The target is an ANTAR domain-containing protein from Pseudacidobacterium ailaaui: MVGVITMQHRLPYRHTSTEVRLLSTIGFLIGAEVERARLETENLQLSDRLETRKLLDRAKSVLQRTFHLTEDEAYSRMQRESRQRRKAMREIAEAILLNADLGRNQDEA

The starting binder is a nanobody, numbered sequentially along its chain: EVQLVESGGGVVQPGGSLRLSCVASRIIISLSIMAWYRQTPGNQRDWLATILRSGKTYYADSVKGRFTVSRDNAKNTVYLQMNSLRPEDTALYYCRDSVRGYWGQGTLVTVSS

The site is helical and has two parts. One runs from target Leu44 to Arg58 and includes the charged Asp48, Glu51 and Lys54. The other runs from Arg90 to Asn105, with greasy Leu97, Leu98 and Leu102 amid acidic Glu94 and Asp101. All structures and effects on binding here are a model's predictions, presumably reasonable but not measured.

Each step alters the baseline, the best design so far, and is compared with it.

## Step 1: Positions 33 and 50

Swapping isoleucine 33 to valine and threonine 50 to valine is strongly disfavored by the calculation. No reliable pose emerges. In the baseline, Ile33 in CDR1 rests on target Glu94 and Leu97, while Thr50 in CDR2 meets target Leu98 and hydrogen-bonds to Asp101. The swaps remove a carbon and a hydroxyl, respectively, and either loss could matter.

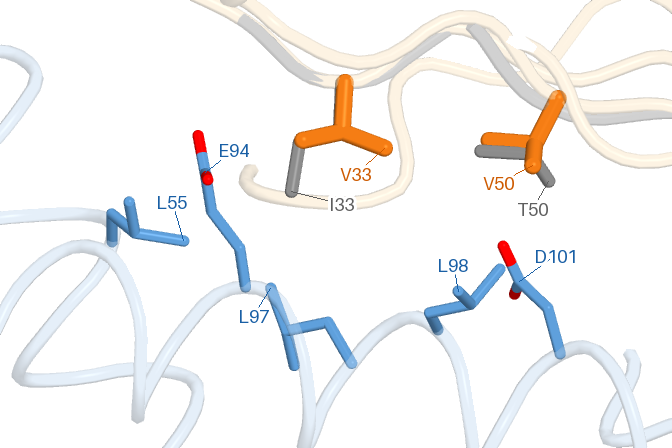
Val33 and Val50 overlaid on the baseline pose near target Leu97, Leu98 and Asp101, with old side chains gray, new ones orange and target residues blue. The close-ups each come from a single predicted structure, whose polar contacts are dashed; the text follows the consensus of the predictions, so the two can differ.

## Step 2: Position 98

The calculation strongly disfavors serine 98 to proline, in CDR3. Ser98 hydrogen-bonds to target Asp101, and proline has no donor to offer. That may explain why the variant cannot be placed confidently.

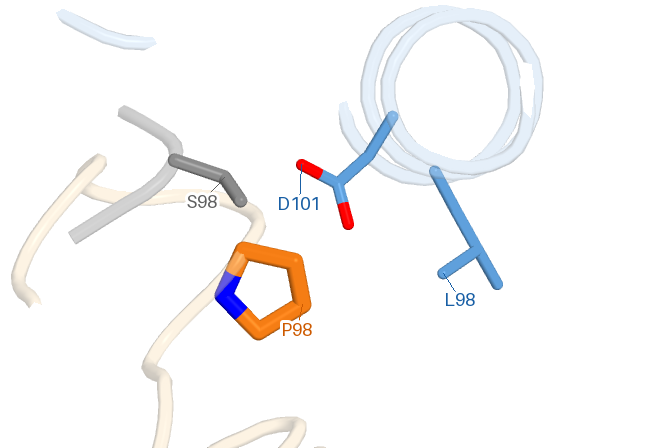
Serine 98 to proline, with target Leu98 and Asp101.

## Step 3: Positions 50 and 96

Threonine 50 to tyrosine with arginine 96 to threonine is also strongly disfavored, leaving no dependable pose. Both original residues bond to target Asp101, Arg96 through a salt bridge from CDR3. Losing that charge or crowding the interface with a ring could be responsible.

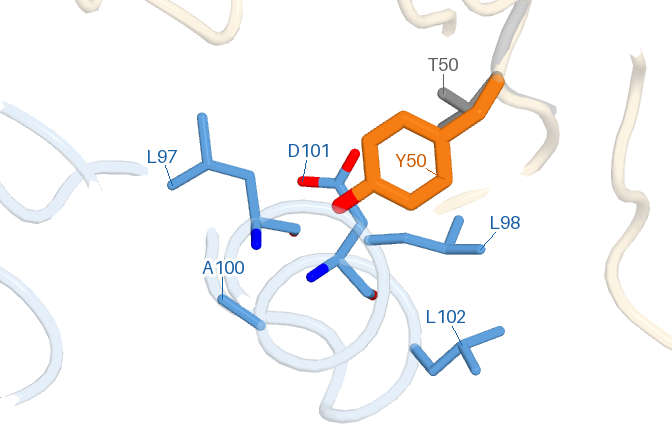
Tyr50 overlaid on the baseline pose near target Leu98 and Asp101.

## Step 4: Positions 33 and 101

Isoleucine 33 to methionine with glycine 101 to glutamate is favored by the calculation. The longer, flexible methionine keeps target Glu94 and Leu97 and also reaches Leu98. In CDR3, binder Glu101 forms a salt bridge with target Arg58, which glycine only grazed. Together these gains apparently outweigh losing binder Arg53's hydrogen bond to Thr52 and Arg96's bridge to Asp101. Both swaps enter the baseline.

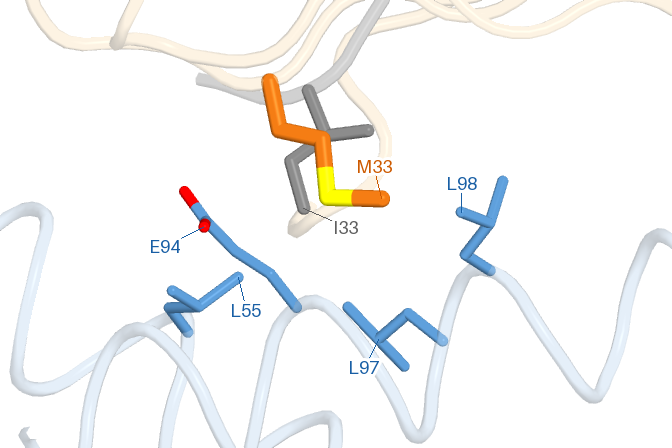
Isoleucine 33 to methionine, with target Glu94, Leu97 and Leu98.

## Step 5: Positions 58 and 99

The calculation disfavors tyrosine 58 to phenylalanine with valine 99 to methionine. The CDR2 ring still lies against target Leu98. In CDR3, Met99 keeps target Leu55 but trades Lys54 for Glu51, perhaps fitting less well than compact valine.

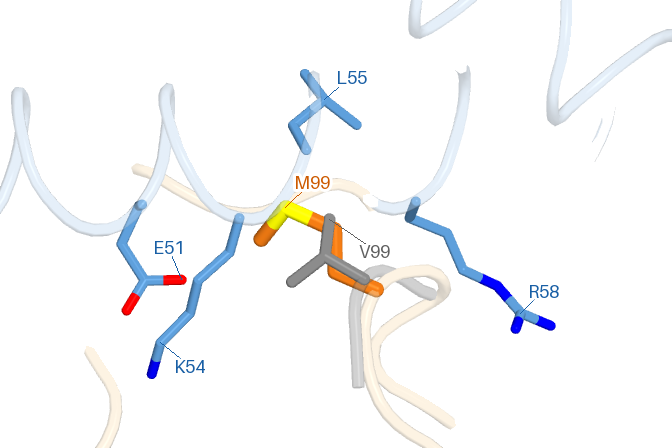
Valine 99 to methionine, with target Glu51, Lys54 and Leu55.

## Step 6: Positions 58 and 100

Tyrosine 58 to glutamate with arginine 100 to histidine is heavily disfavored. The pose shifts, and Glu58 sets a charge against greasy target Leu98. In CDR3, His100 leans on target Lys54 but replaces arginine's salt bridge to Glu51 with a hydrogen bond. Either change could be costly.

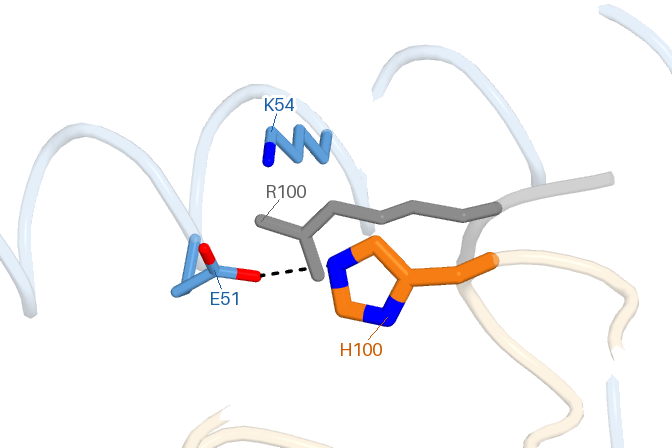
Arginine 100 to histidine, with target Glu51 and Lys54.

## Step 7: Positions 32 and 53

Serine 32 to arginine with arginine 53 to lysine is strongly disfavored, and the pose becomes uncertain. Ser32 in CDR1 only brushes target Glu51, while Arg53 in CDR2 forms a salt bridge with Asp48. Both replacements are positive and lie near acids, so charge matching alone does not explain the result.

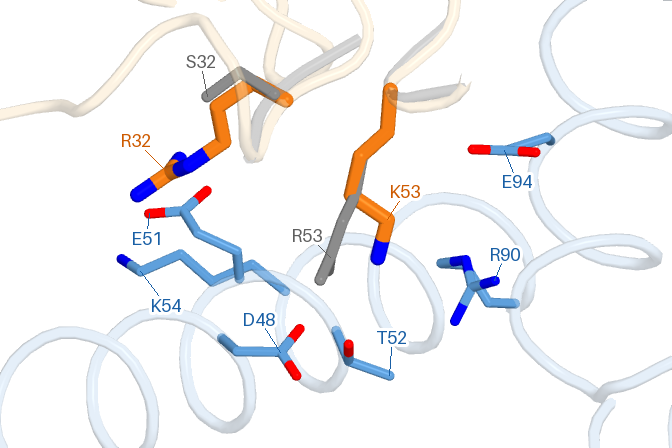
Arg32 and Lys53 overlaid on the baseline pose near target Asp48 and Glu51.

## Step 8: Positions 30 and 98

The calculation favors serine 30 to arginine with serine 98 to proline. Ser30 in CDR1 had no stable contact, whereas Arg30 grazes target Leu44. Pro98 adds a light touch on Asp101 to serine's on Arg58 and Leu97, and binder Arg53 gains a backbone hydrogen bond to Glu94.

Unlike in step 2, Ser98 has no hydrogen bond to lose in this baseline, so proline may now stiffen the loop at little cost. Arg30 could also account for the gain. Both swaps are kept.

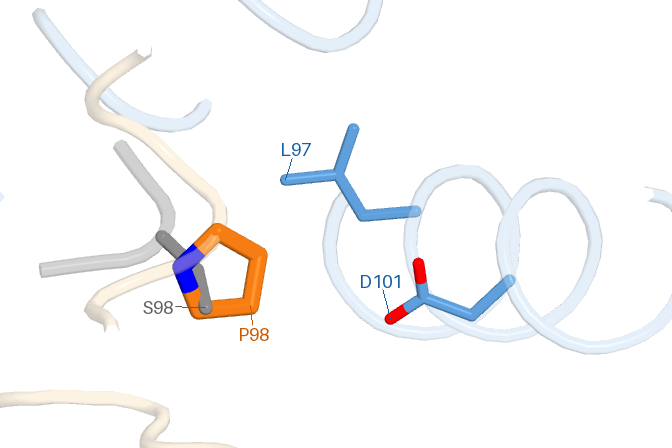
Serine 98 to proline, with target Leu97 and Asp101.

## Step 9: Positions 31 and 50

Leucine 31 to methionine with threonine 50 to asparagine is disfavored. In CDR1, Met31 adds target Leu44 and Glu51 to leucine's partners, Ser47 and Asp48. Asn50 keeps Leu98 and restores a hydrogen bond to Asp101. However, binder framework residue Trp47 loses its packing on Leu98, which may outweigh the added contacts.

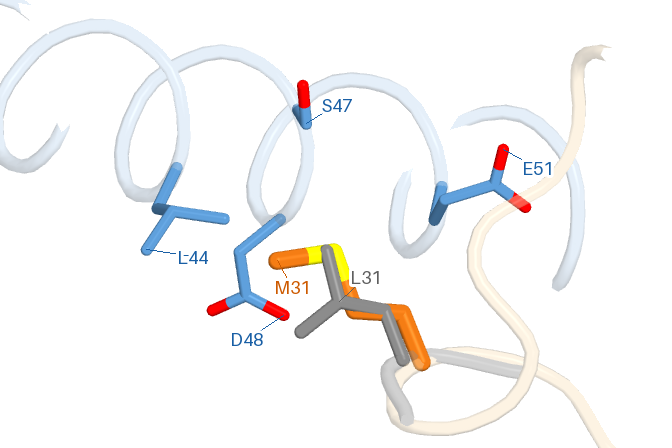
Leucine 31 to methionine, with target Leu44, Ser47, Asp48 and Glu51.

## Step 10: Position 98

Proline 98 to phenylalanine is strongly disfavored by the calculation. The ring presses on target Leu97 and Asp101, which proline touched only lightly. More contact does not help here, possibly because the bulk or the freed backbone disturbs CDR3.

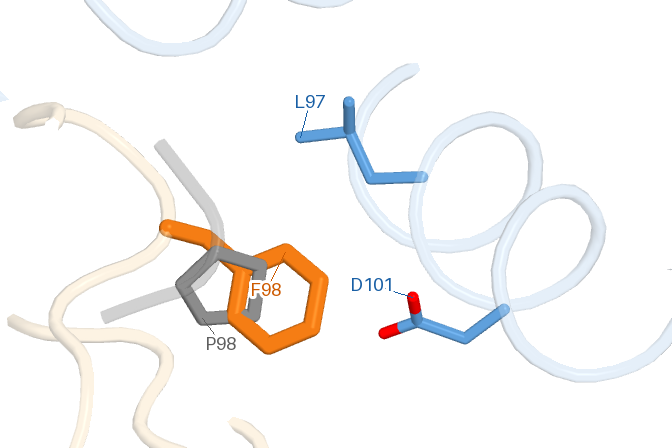
Proline 98 to phenylalanine, with target Leu97 and Asp101.

## Step 11: Positions 33 and 58

The calculation heavily disfavors methionine 33 to valine with tyrosine 58 to leucine. No trustworthy pose remains. Both swaps shrink residues that cover target Leu98. As in step 1, valine may be too short at 33, though it is never tested alone.

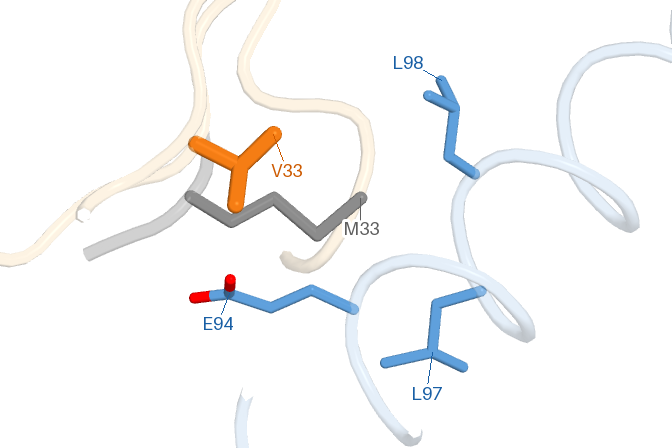
Methionine 33 to valine, with target Glu94, Leu97 and Leu98.

## Step 12: Positions 58 and 99

Tyrosine 58 to lysine with valine 99 to isoleucine is disfavored. Lys58 still meets target Leu98, and Ile99 retains Lys54 and Leu55. Binder Leu31 leaves Ser47 and gains a backbone hydrogen bond to Arg90. These small changes offer no clear explanation.

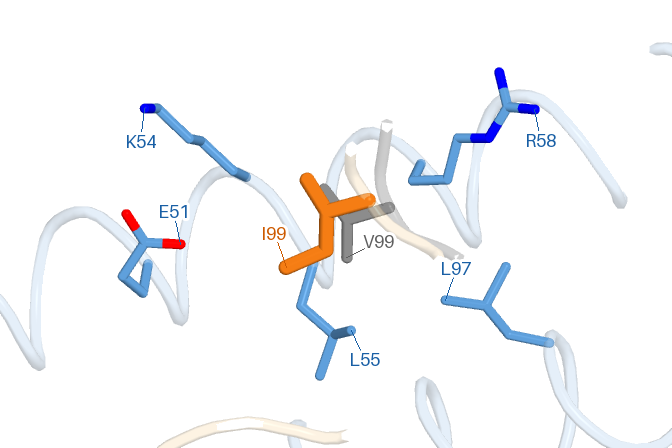
Valine 99 to isoleucine, with target Lys54 and Leu55.

## Step 13: Positions 58 and 100

The calculation disfavors tyrosine 58 to valine with arginine 100 to lysine. Contact with target Leu98 persists, as do the salt bridge to Glu51 and the nearness to like-charged Lys54. With the same partners, the difference may lie in valine's smaller surface or lysine's more limited hydrogen bonding.

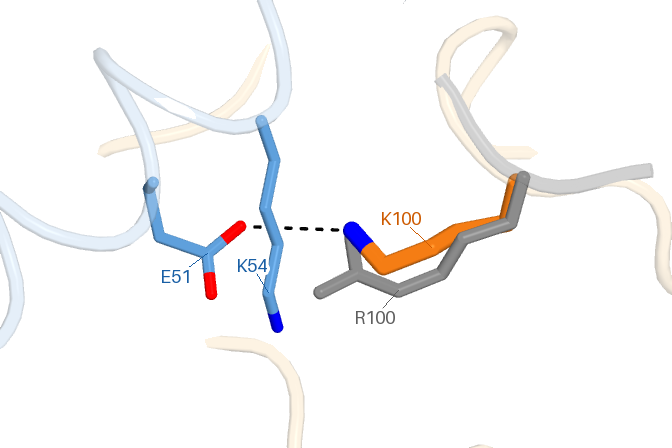
Arginine 100 to lysine, with target Glu51 and Lys54.

## Step 14: Positions 53 and 101

Arginine 53 to glutamine with glutamate 101 to glycine is strongly disfavored. Gln53 hydrogen-bonds to target Asp48 and Arg90, but loses the salt bridge to Asp48 and the backbone bond to Glu94. Gly101 gives up the bridge to target Arg58. Removing two ion pairs plausibly explains the drop.

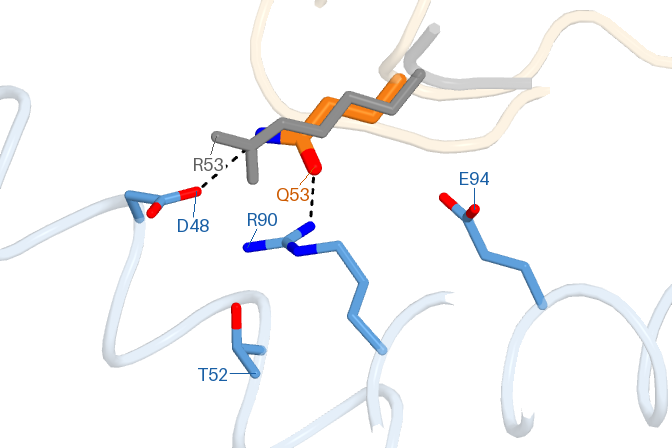
Arginine 53 to glutamine, with target Asp48, Arg90 and Glu94.

## Step 15: Positions 50 and 98

Threonine 50 to glutamate with proline 98 to leucine is heavily disfavored, and no convincing pose is found. Thr50 sits against target Leu98, so glutamate would bring a negative charge to a greasy spot near Asp101. Leucine may also disturb CDR3, as suggested for phenylalanine.

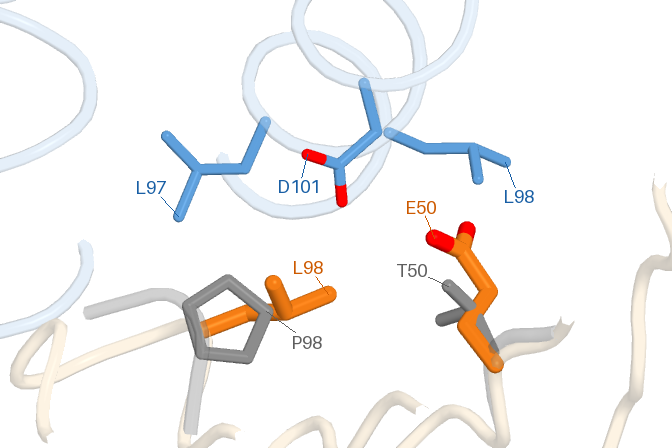
Glu50 and Leu98 overlaid on the baseline pose near target Leu97, Leu98 and Asp101.

## Step 16: Positions 31 and 53

The calculation strongly disfavors leucine 31 to asparagine with arginine 53 to phenylalanine. Asn31 exchanges packing on target Ser47 and Asp48 for a backbone hydrogen bond to Arg90. Phe53 keeps Arg90 and Glu94 but cannot pair with Asp48. Both residues thus let go of the same aspartate, a likely cost.

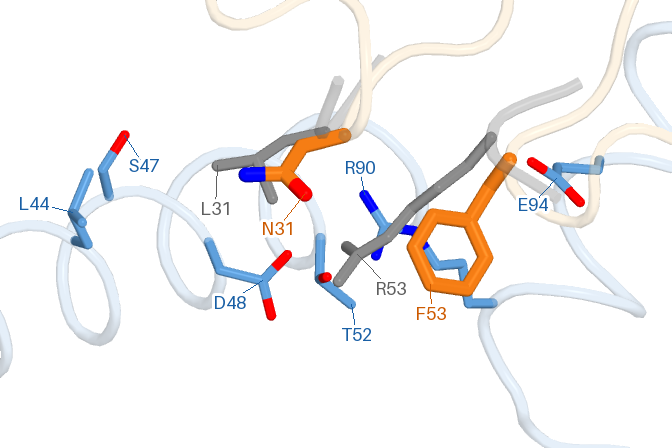
Asn31 and Phe53, with target Ser47, Asp48, Arg90 and Glu94.

## Step 17: Position 31

On its own, leucine 31 to serine is disfavored. Firm packing on target Ser47 and Asp48 gives way to scattered light touches, and binder Glu101 stops packing on Arg58. Serine seems too small to fill leucine's place.

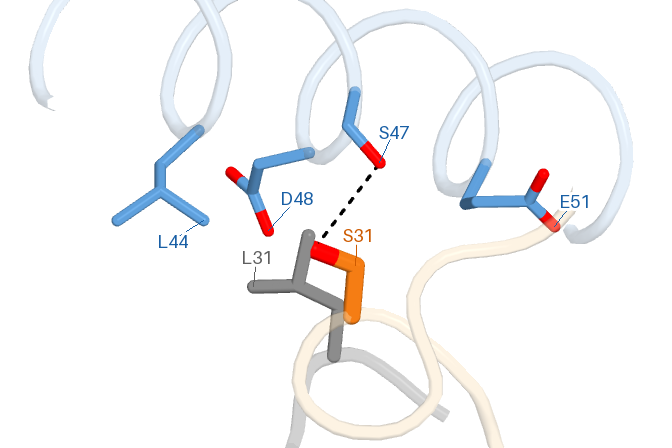
Leucine 31 to serine, with target Ser47 and Asp48.

## Step 18: Position 32

Serine 32 to lysine is favored by the calculation. Serine has no lasting contact in this baseline, but lysine lies along target Glu51 and forms a salt bridge with it, the probable source of the gain. Binder Val99 picks up packing on Arg58 as Glu101 loses it, and Arg100 settles against Lys54. Lys32 joins the baseline. Arginine here fared differently in step 7, but came with another swap.

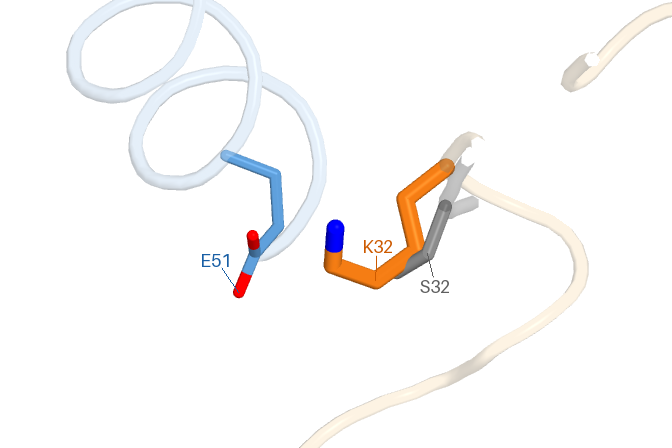
Serine 32 to lysine, with target Glu51.

## Step 19: Position 53

The calculation disfavors arginine 53 to tyrosine. Tyr53 keeps the backbone bond to target Glu94 and replaces a like-charge encounter with Arg90 by a hydrogen bond. Yet the Asp48 salt bridge disappears, along with binder Lys32's packing on Glu51 and Val99's on Arg58. Pairing with Asp48 appears to be worth more than relieving the repulsion.

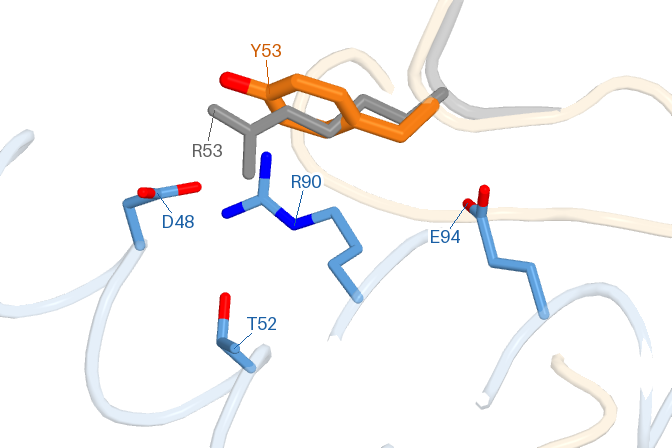
Arginine 53 to tyrosine, with target Asp48, Arg90 and Glu94.

## The final design

The best design is the baseline from step 18, carrying Arg30, Lys32, Met33, Pro98 and Glu101. The calculation strongly favors it over the start and predicts its interface with confidence.

Its sequence is: EVQLVESGGGVVQPGGSLRLSCVASRIIIRLKMMAWYRQTPGNQRDWLATILRSGKTYYADSVKGRFTVSRDNAKNTVYLQMNSLRPEDTALYYCRDPVREYWGQGTLVTVSS

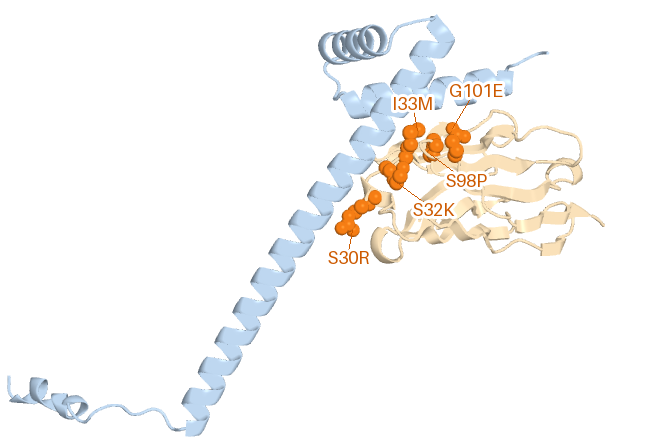
The final complex, with the target pale blue, the binder pale orange and side chains that differ from the start as orange spheres.

The predictions favor complementary charges along the first part of the site: binder Arg53 for target Asp48, Lys32 and Arg100 for Glu51, and Glu101 for Arg58. Nonpolar side chains fill in beside them, with Leu31 on Ser47 and Asp48, and Val99 on Lys54, Leu55 and Arg58. Arg30 rests on Leu44.

On the second part, they favor broad packing: Met33 on target Glu94 and Leu97, and Trp47, Thr50 and Tyr58 around Leu98, with framework Tyr37 hydrogen-bonding to Asp101. Proline suits binder position 98 in the later designs, though not at the start.

Single swaps argue against shrinking Leu31, putting a bulky ring at binder position 98 and giving up Arg53. Paired swaps, which are less conclusive, warn against valine at 33 and against replacing Thr50, Tyr58, Val99 or Arg100. Extra contacts alone do not ensure better predicted binding.